Mutating a minibinder against RNA polymerase sigma-70

The binder covers a largely helical surface of the sigma-70 subunit of RNA polymerase from Bacillales, where leucine, valine and tyrosine side chains lie among lysines and arginines. Nothing here has been measured: the structures are predictions, and every statement about binding is inferred from them.

Target sequence: MEMDEVIARVKNGEEHYFAHVIKHYEQKVFSTVLRIVRNRTVAEDIVQDIFIKVYYSLHKYKKTGSFNAWLYRIVVNNCFDHLRKHKYQTTPIDIEVTDSRFPEKILLLREKNEQLEQLLQQLDETEYFVLLLKYVNGLSYDEIGHVLQISLNDVRNKLHRSKRKLRSIGTTKGGFYYEM

Starting binder, 67 residues: MFRKKFEELKKRLEELFKKGNYNGVLVSQIDFFDILSEHEDDPEAKELLEKLNDLFEKYIEKIEEKR

The predicted pose of the binder on its target:
């Protein structure tokens, strides 16, 4: 299905076609949001808010750009706004006696997932996001730059650094693509 | 040509994942992405890029679910 045609019909007043936009993007958007906020109930609420914003902002989308980039900019902005508000509204971080230098942040990562903690420590948040947007969501470098509001060169550098970091960790020599 | 290599990749990803080599899973997929992207005009490569997007998400989920 050509999404550009569906969007054009919604913009022309055929509001029923917006259900096709939701159906097409819902699963990927939810998966992306869930990875950012790591709470299913919160993710469901944010996804609902995202599609409401998309619906009411659709007239602002210009055909000369990428709908994927426009949509995922709304997604990322809503997720980061949520994370900032929740960080600010939670109680102050309690300092635990076991590790005074990196008390709460390190302990929370360790409790959630040892493999995920190792991955997150190797990549900064932006590097991980560039990797996901590229290889999960299928965005081009230019689209990623628009979504994250960084230059194309920054996108390339972040992606290069993420690849380097992933390759530098104790993988077996025979586990890489070179054998293909 | 690419489809045979894609099936070989899937086999290797399963082996890497069982060994707990999660970085190897991701890097192997990234390298295959780069090769397919150099052949965007090939219909087989275009089809497999989409499948590789889904496969990448699948393994990210599997890695995140390990607790």
């Amino acid at each position: 299905m050509e999404m550009d045609e569906v969007i054009a019909r919604v913009k022309n007043g055929e509001e029923h076609y917006f259900a096709h936009v939701i159906k097409h993007y819902e699963q990927k958007v939810f998966s992306t949001v869930l990875r950012i906020v790591r709470n299913r109930t919160v993710a469901e609420d944010i996804v609902q808010d995202i599609f409401i914003k998309v619906y009411y902002s659709l007239h602002k989308y210009k055909k000369t750009g990428s709908f994927n980039a426009w949509l995922y900019r709304i997604v990322v902005n809503n997720c980061f706004d949520h994370l900032r508000k929740h960080k600010y509204q939670t109680t102050p971080i309690d300092i635990e006696v076991t590790d005074s230098r990196f008390p709460e942040k390190i302990l929370l990562l360790r409790e959630k997932n040892e493999q995920l903690e190792q991955l997150l420590q190797q990549l900064d948040e932006t590097e991980y996001f560039v990797l996901l947007l590229k290889y999960v969501n299928g965005l081009s470098y230019d689209e990623i730059g628009h979504v994250l509001q960084i230059s194309l060169n920054d996108v390339r550098n972040k992606l290069h650094r993420s690849k380097r970091k992933l390759r530098s960790i104790g993988t077996t020599k025979g586990g890489f693509y070179y054998e293909m | 040509m690419f489809r045979k290599k894609f099936e070989e990749l899937k086999k290797r990803l399963e082996e890497l994942f069982k060994k707990g080599n999660y970085n190897g899973v991701l890097v192997s997929q990234i390298d295959f992405f780069d090769i397919l992207s150099e052949h965007e005009d090939d219909p087989e490569a275009k089809e497999l890029l989409e499948k590789l997007n889904d496969l990448f998400e699948k393994y990210i989920e599997k890695i995140e679910e390990k607790r």

At the start, the binder's second helix lays L26, V27, I30 and F33 across target L119, Y135 and L166, while its D31 and D34 pair with target R167 and K163. On the third helix, F56 rests on target L131, Y135 and V136, and E57 and E61 form salt bridges to target R35.

1. The mutant carrying E8A and E65D is predicted to bind more weakly than the starting design, which remains the running best. Neither glutamate, in the first and third helices respectively, has a steady target contact, yet the mutant cannot be docked with confidence. The contacts offer no explanation.

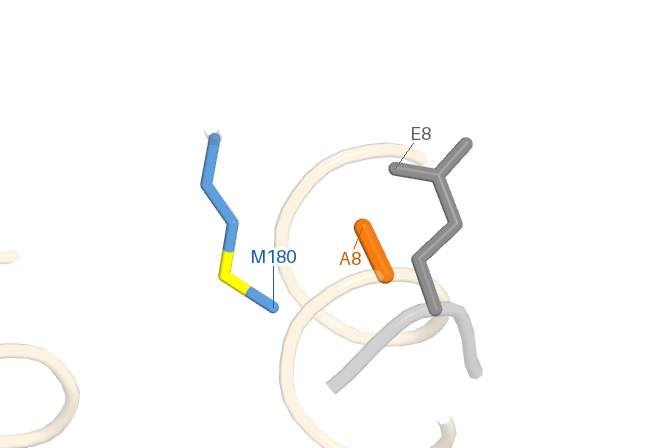
E8A near target M180, overlaid on the earlier pose, with the old side chain gray, the new one orange and target residues blue. Each close-up shows one of several predicted models, with close polar atoms joined by dashes; a bond that most other predictions lack is treated as absent in the text.

2. N23D is predicted to impair binding and is dropped. Binder N23, in the second helix, lies against target I169, and the aspartate mutant has no reliable pose. The two side chains are similar in size, so the likely cost is a negative charge beside a hydrophobic surface.

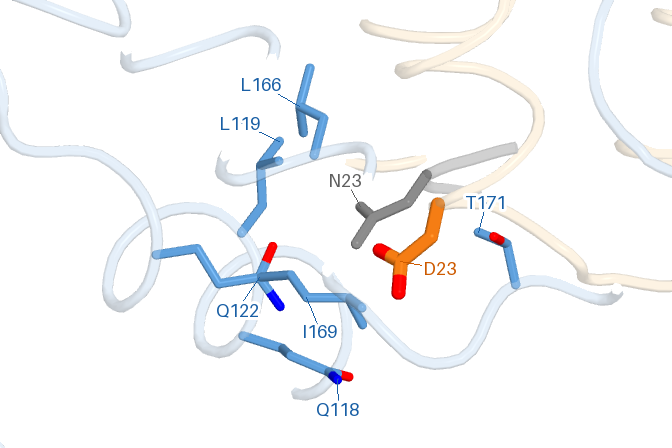
N23D on the earlier pose, with target L119, L166 and I169.

3. Together, N21M and I30M are predicted to improve binding, and this mutant becomes the running best. In a binder loop, N21 only grazes target T171, whereas M21 packs against F176. Binder M30 keeps the isoleucine's contacts with target Y135 and K163 and also reaches L166. The pose shifts: binder N23 gains a hydrogen bond to the target's L166 backbone, D31 a salt bridge to target K163, and I63 a contact with target L116. Flexible, nonpolar methionine plausibly suits both sites, but the credit cannot be divided.

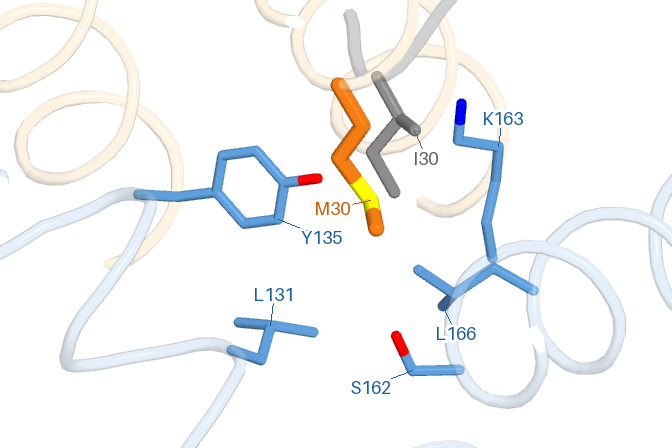
I30M among target L131, Y135, K163 and L166.

4. F56L with R67K is predicted to be strongly deleterious and is discarded. Binder F56 sits on target L131, Y135 and V136, while the terminal R67 hardly reaches L109 and R110. No dependable complex emerges. Leucine may fill the aromatic ring's place poorly, although the mutations are not tested separately.

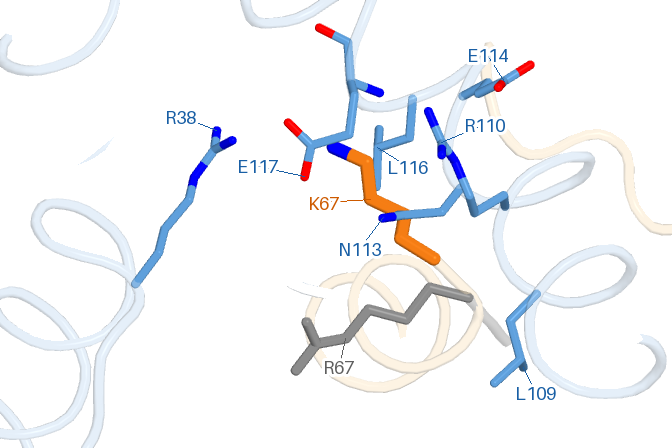
R67K on the earlier pose, near target L109, R110 and N113.

5. Combining V27E and E64I is predicted to weaken binding greatly, so the running best stands. Binder V27 packs against target L166 and R167, and binder E64 pairs with target R35. The mutant's placement is uncertain. It puts a charge at a packing site and removes one from a salt bridge, and either could be responsible.

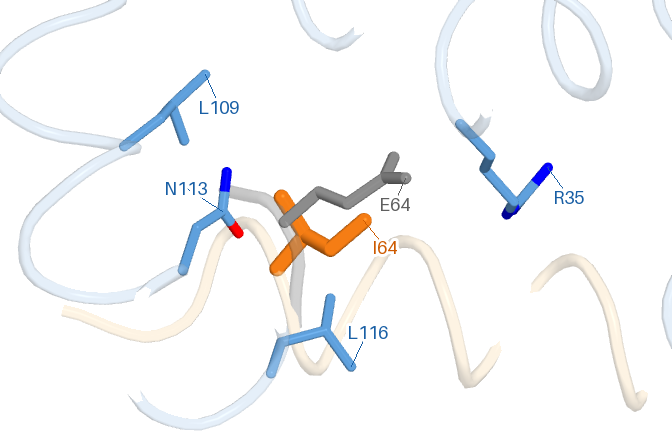
E64I with target R35, L109, N113 and L116.

6. The F56Y, E64R mutant is predicted to bind far worse and is set aside. It has no trustworthy pose. Tyrosine would bring a hydroxyl into the hydrophobic site around target L131 and V136, while arginine would confront target R35 with a like charge where glutamate supplies a partner. Both are plausible liabilities.

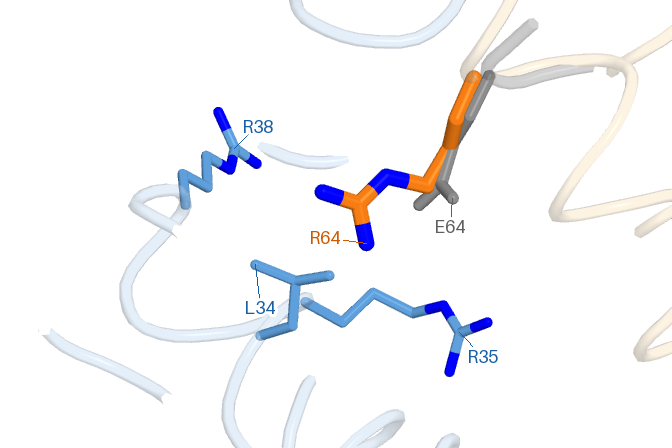
E64R on the earlier pose, beside target L34, R35 and R38.

7. S28H is computed to be favorable and is carried forward. Binder S28, in the second helix, only brushes Y178 and M180 in the target's terminal loop. Histidine donates or accepts hydrogen bonds at a greater reach, and here it bonds to the Y178 backbone, which probably explains the gain. Binder N53 also comes to rest against target V136.

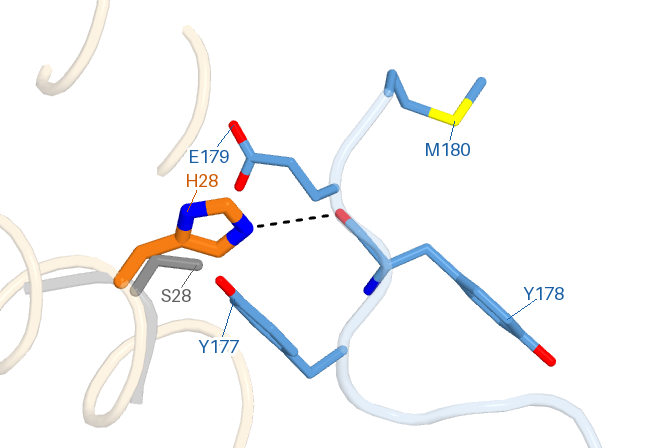
S28H alongside target Y177, Y178, E179 and M180.

8. N53L is predicted to impair binding severely and is not kept. Binder N53, in the third helix, hydrogen-bonds to the backbone of target Y135 as well as touching V136. Leucine is of similar size but cannot make that bond, and the model no longer settles on a pose. This suggests that the polar amide matters more than added hydrophobicity.

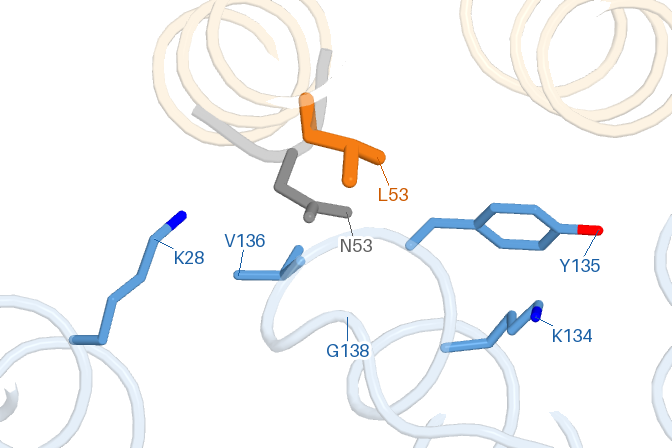
N53L on the earlier pose, near target K134, Y135 and V136.

9. With L16K, V27A and D31T, the binder is predicted to bind much more weakly, leaving the running best unchanged. Binder L16, in the first helix, makes no lasting target contact, but V27 packs on target L166 and R167, and D31 bridges to K163 and R167. The mutant cannot be positioned reliably. Lost packing, lost charge pairing or a disturbed binder fold could each contribute.

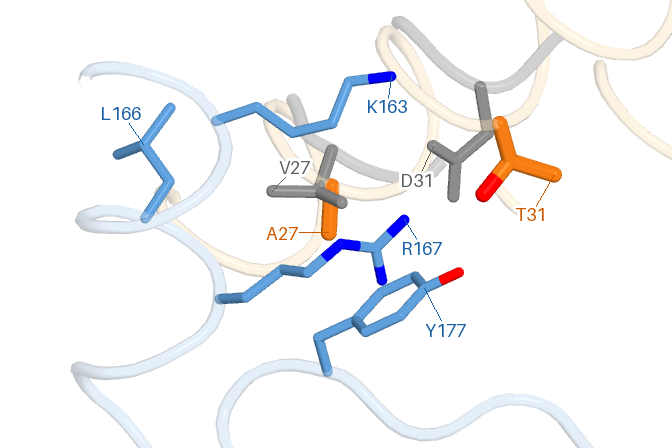
D31T and V27A on the earlier pose, with target K163, L166 and R167.

10. N23W, N53Y and E61D are jointly computed to be highly unfavorable, and none is retained. The two binder asparagines hydrogen-bond to the target backbone at L166 and Y135, and binder E61 pairs with target R35. No convincing pose is found. Large rings may crowd sites so near the backbone, and aspartate may fall short of R35.

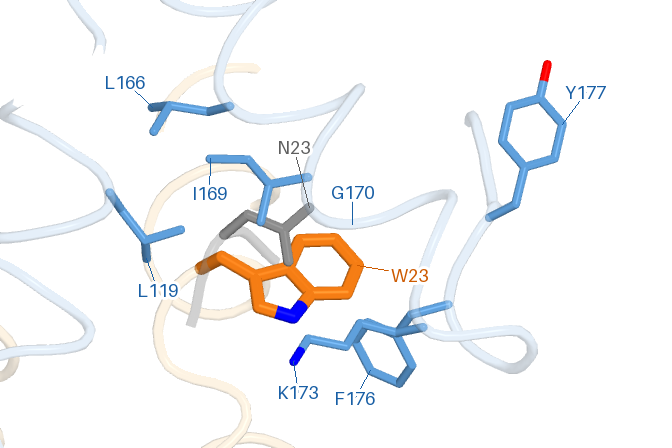
N23W among target L119, L166, I169 and F176.

11. The pair F33Y and D54Y is predicted to be neutral, so the running best stays. Binder Y33 preserves the phenylalanine's packing on target Y135 and extends to K134, while binder D34 gains packing and a hydrogen bond with Y135. Meanwhile, binder Y54 gives up the aspartate's salt bridge to target K28 and only skims H24 and K28. A gain and a loss may be cancelling.

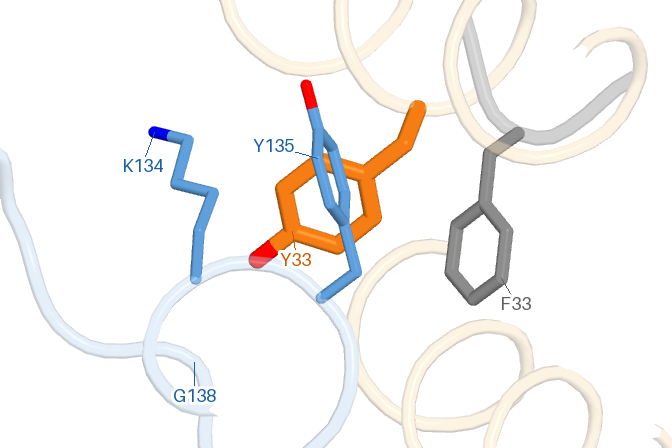
F33Y beside target K134, Y135 and G138.

12. L26M, V27N and E64L together are predicted to bind far more weakly and are abandoned. Binder L26 and V27 both cover target L166, while binder E64 pairs with target R35, touches L116 and bonds to N113 through its backbone. The mutant yields no credible arrangement. A polar residue at 27 and the loss of the acid at 64 are both suspects.

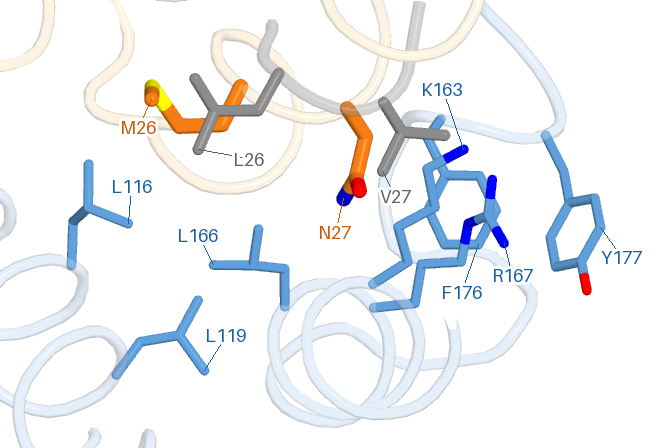
V27N and L26M with target L119, L166 and R167.

13. F33Y with E57D is predicted to bind more tightly, giving a new running best. Binder Y33 again packs on target K134 and Y135, and binder D34 again engages Y135. The shorter D57 keeps the glutamate's salt bridge to target R35 and its contact with V136, but loses the K28 salt bridge and, in this model, the S31 hydrogen bond. The contacts thus point toward the tyrosine, now with D54 intact, although neither mutation is isolated.

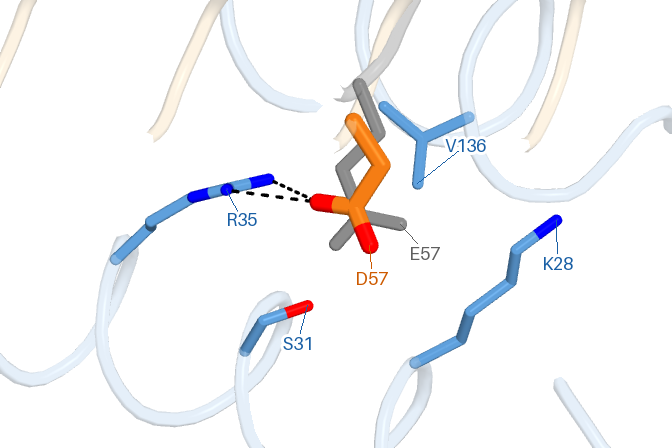
E57D among target K28, S31, R35 and V136.

14. L52K is predicted to be very deleterious and is rejected. Binder L52, in the third helix, has only marginal contact with target Y135, yet the lysine mutant has no well-defined pose. Interface contacts do not account for this; the leucine may instead help hold the binder's helices together.

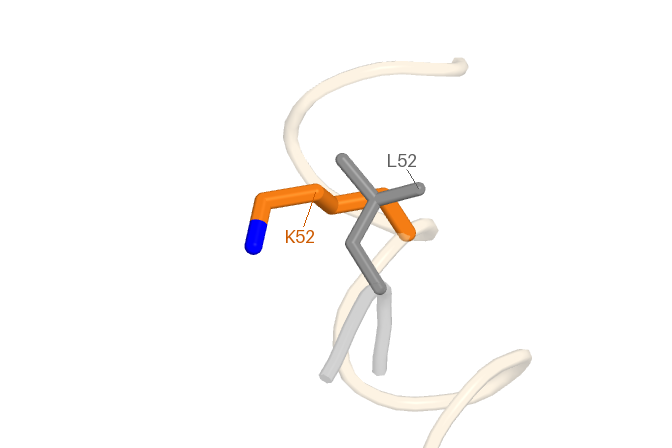
L52K, with no target residue close enough to be drawn.

15. The combination of N23A, I60L and K66A is predicted to be beneficial and becomes the running best. Binder A23 still packs on target I169, without the asparagine's hydrogen bond to the L166 backbone. Binder L60 lies against target R35 as isoleucine did, and binder residue 66 exchanges a glancing contact with target K112 for one with Q115. These contacts do not explain the gain, though alanine and leucine generally favor helices.

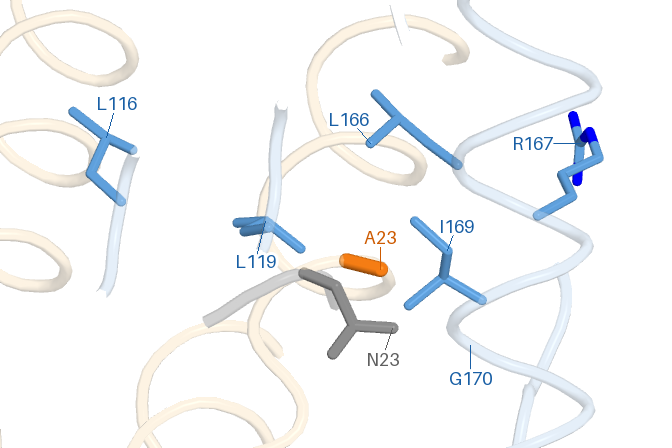
N23A near target L119, L166, I169 and G170.

16. L9M with V27A is predicted to bind worse, and neither is adopted. Binder residue 9, in the first helix, has no steady target contact as leucine or methionine. Binder A27 scarcely reaches target L166 and R167, against which valine packs. That loss is the likelier cause, though an effect of L9M on the fold cannot be excluded.

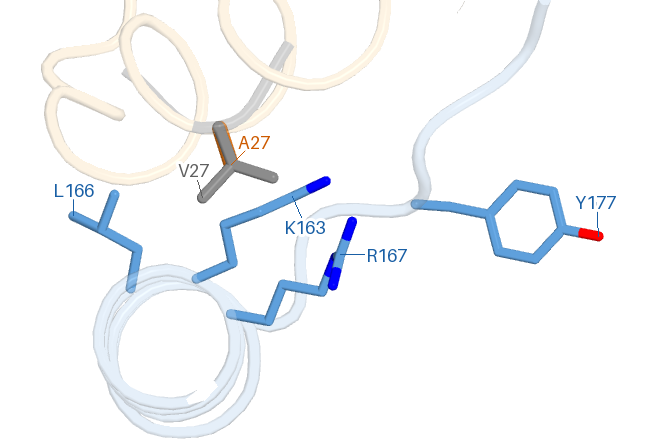
V27A with target K163, L166, R167 and Y177.

The best design overall is mutant 15, which carries N21M, N23A, S28H, I30M, F33Y, E57D, I60L and K66A and is predicted to bind far better than the start, with a confidently modelled interface.

Final binder: MFRKKFEELKKRLEELFKKGMYAGVLVHQMDFYDILSEHEDDPEAKELLEKLNDLFDKYLEKIEEAR

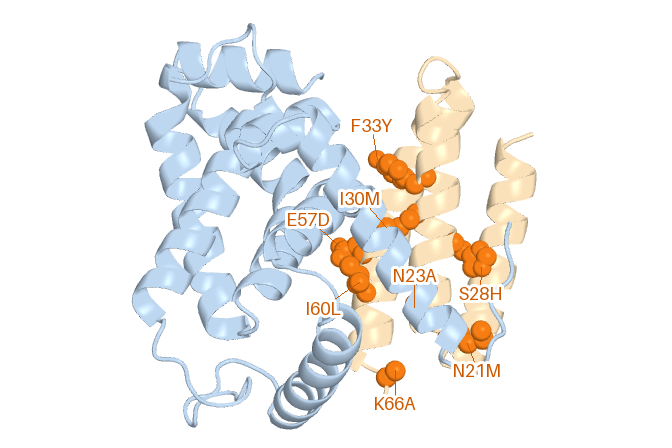
The final complex, with the target pale blue, the binder pale orange and side chains that differ from the start as orange spheres.

The predictions favor a hydrophobic center on the binder: L26, V27 and M30 over target L166, F56 against target L131, Y135 and V136, and Y33 beside target K134 and Y135. Around it they favor acids, with binder D31 and D34 facing target K163 and R167, D54 facing K28, and D57 facing R35. Binder N53 and H28 supply hydrogen bonds to the target backbone at Y135 and Y178, while M21 and the small, uncharged A23 cover target F176 and I169.

Single mutations argue against an acid at binder position 23, leucine at 53 and lysine at 52. Every mutant that alters V27, F56 or E64 is also predicted to bind worse, so these residues are best preserved, although each is changed only in combination with others.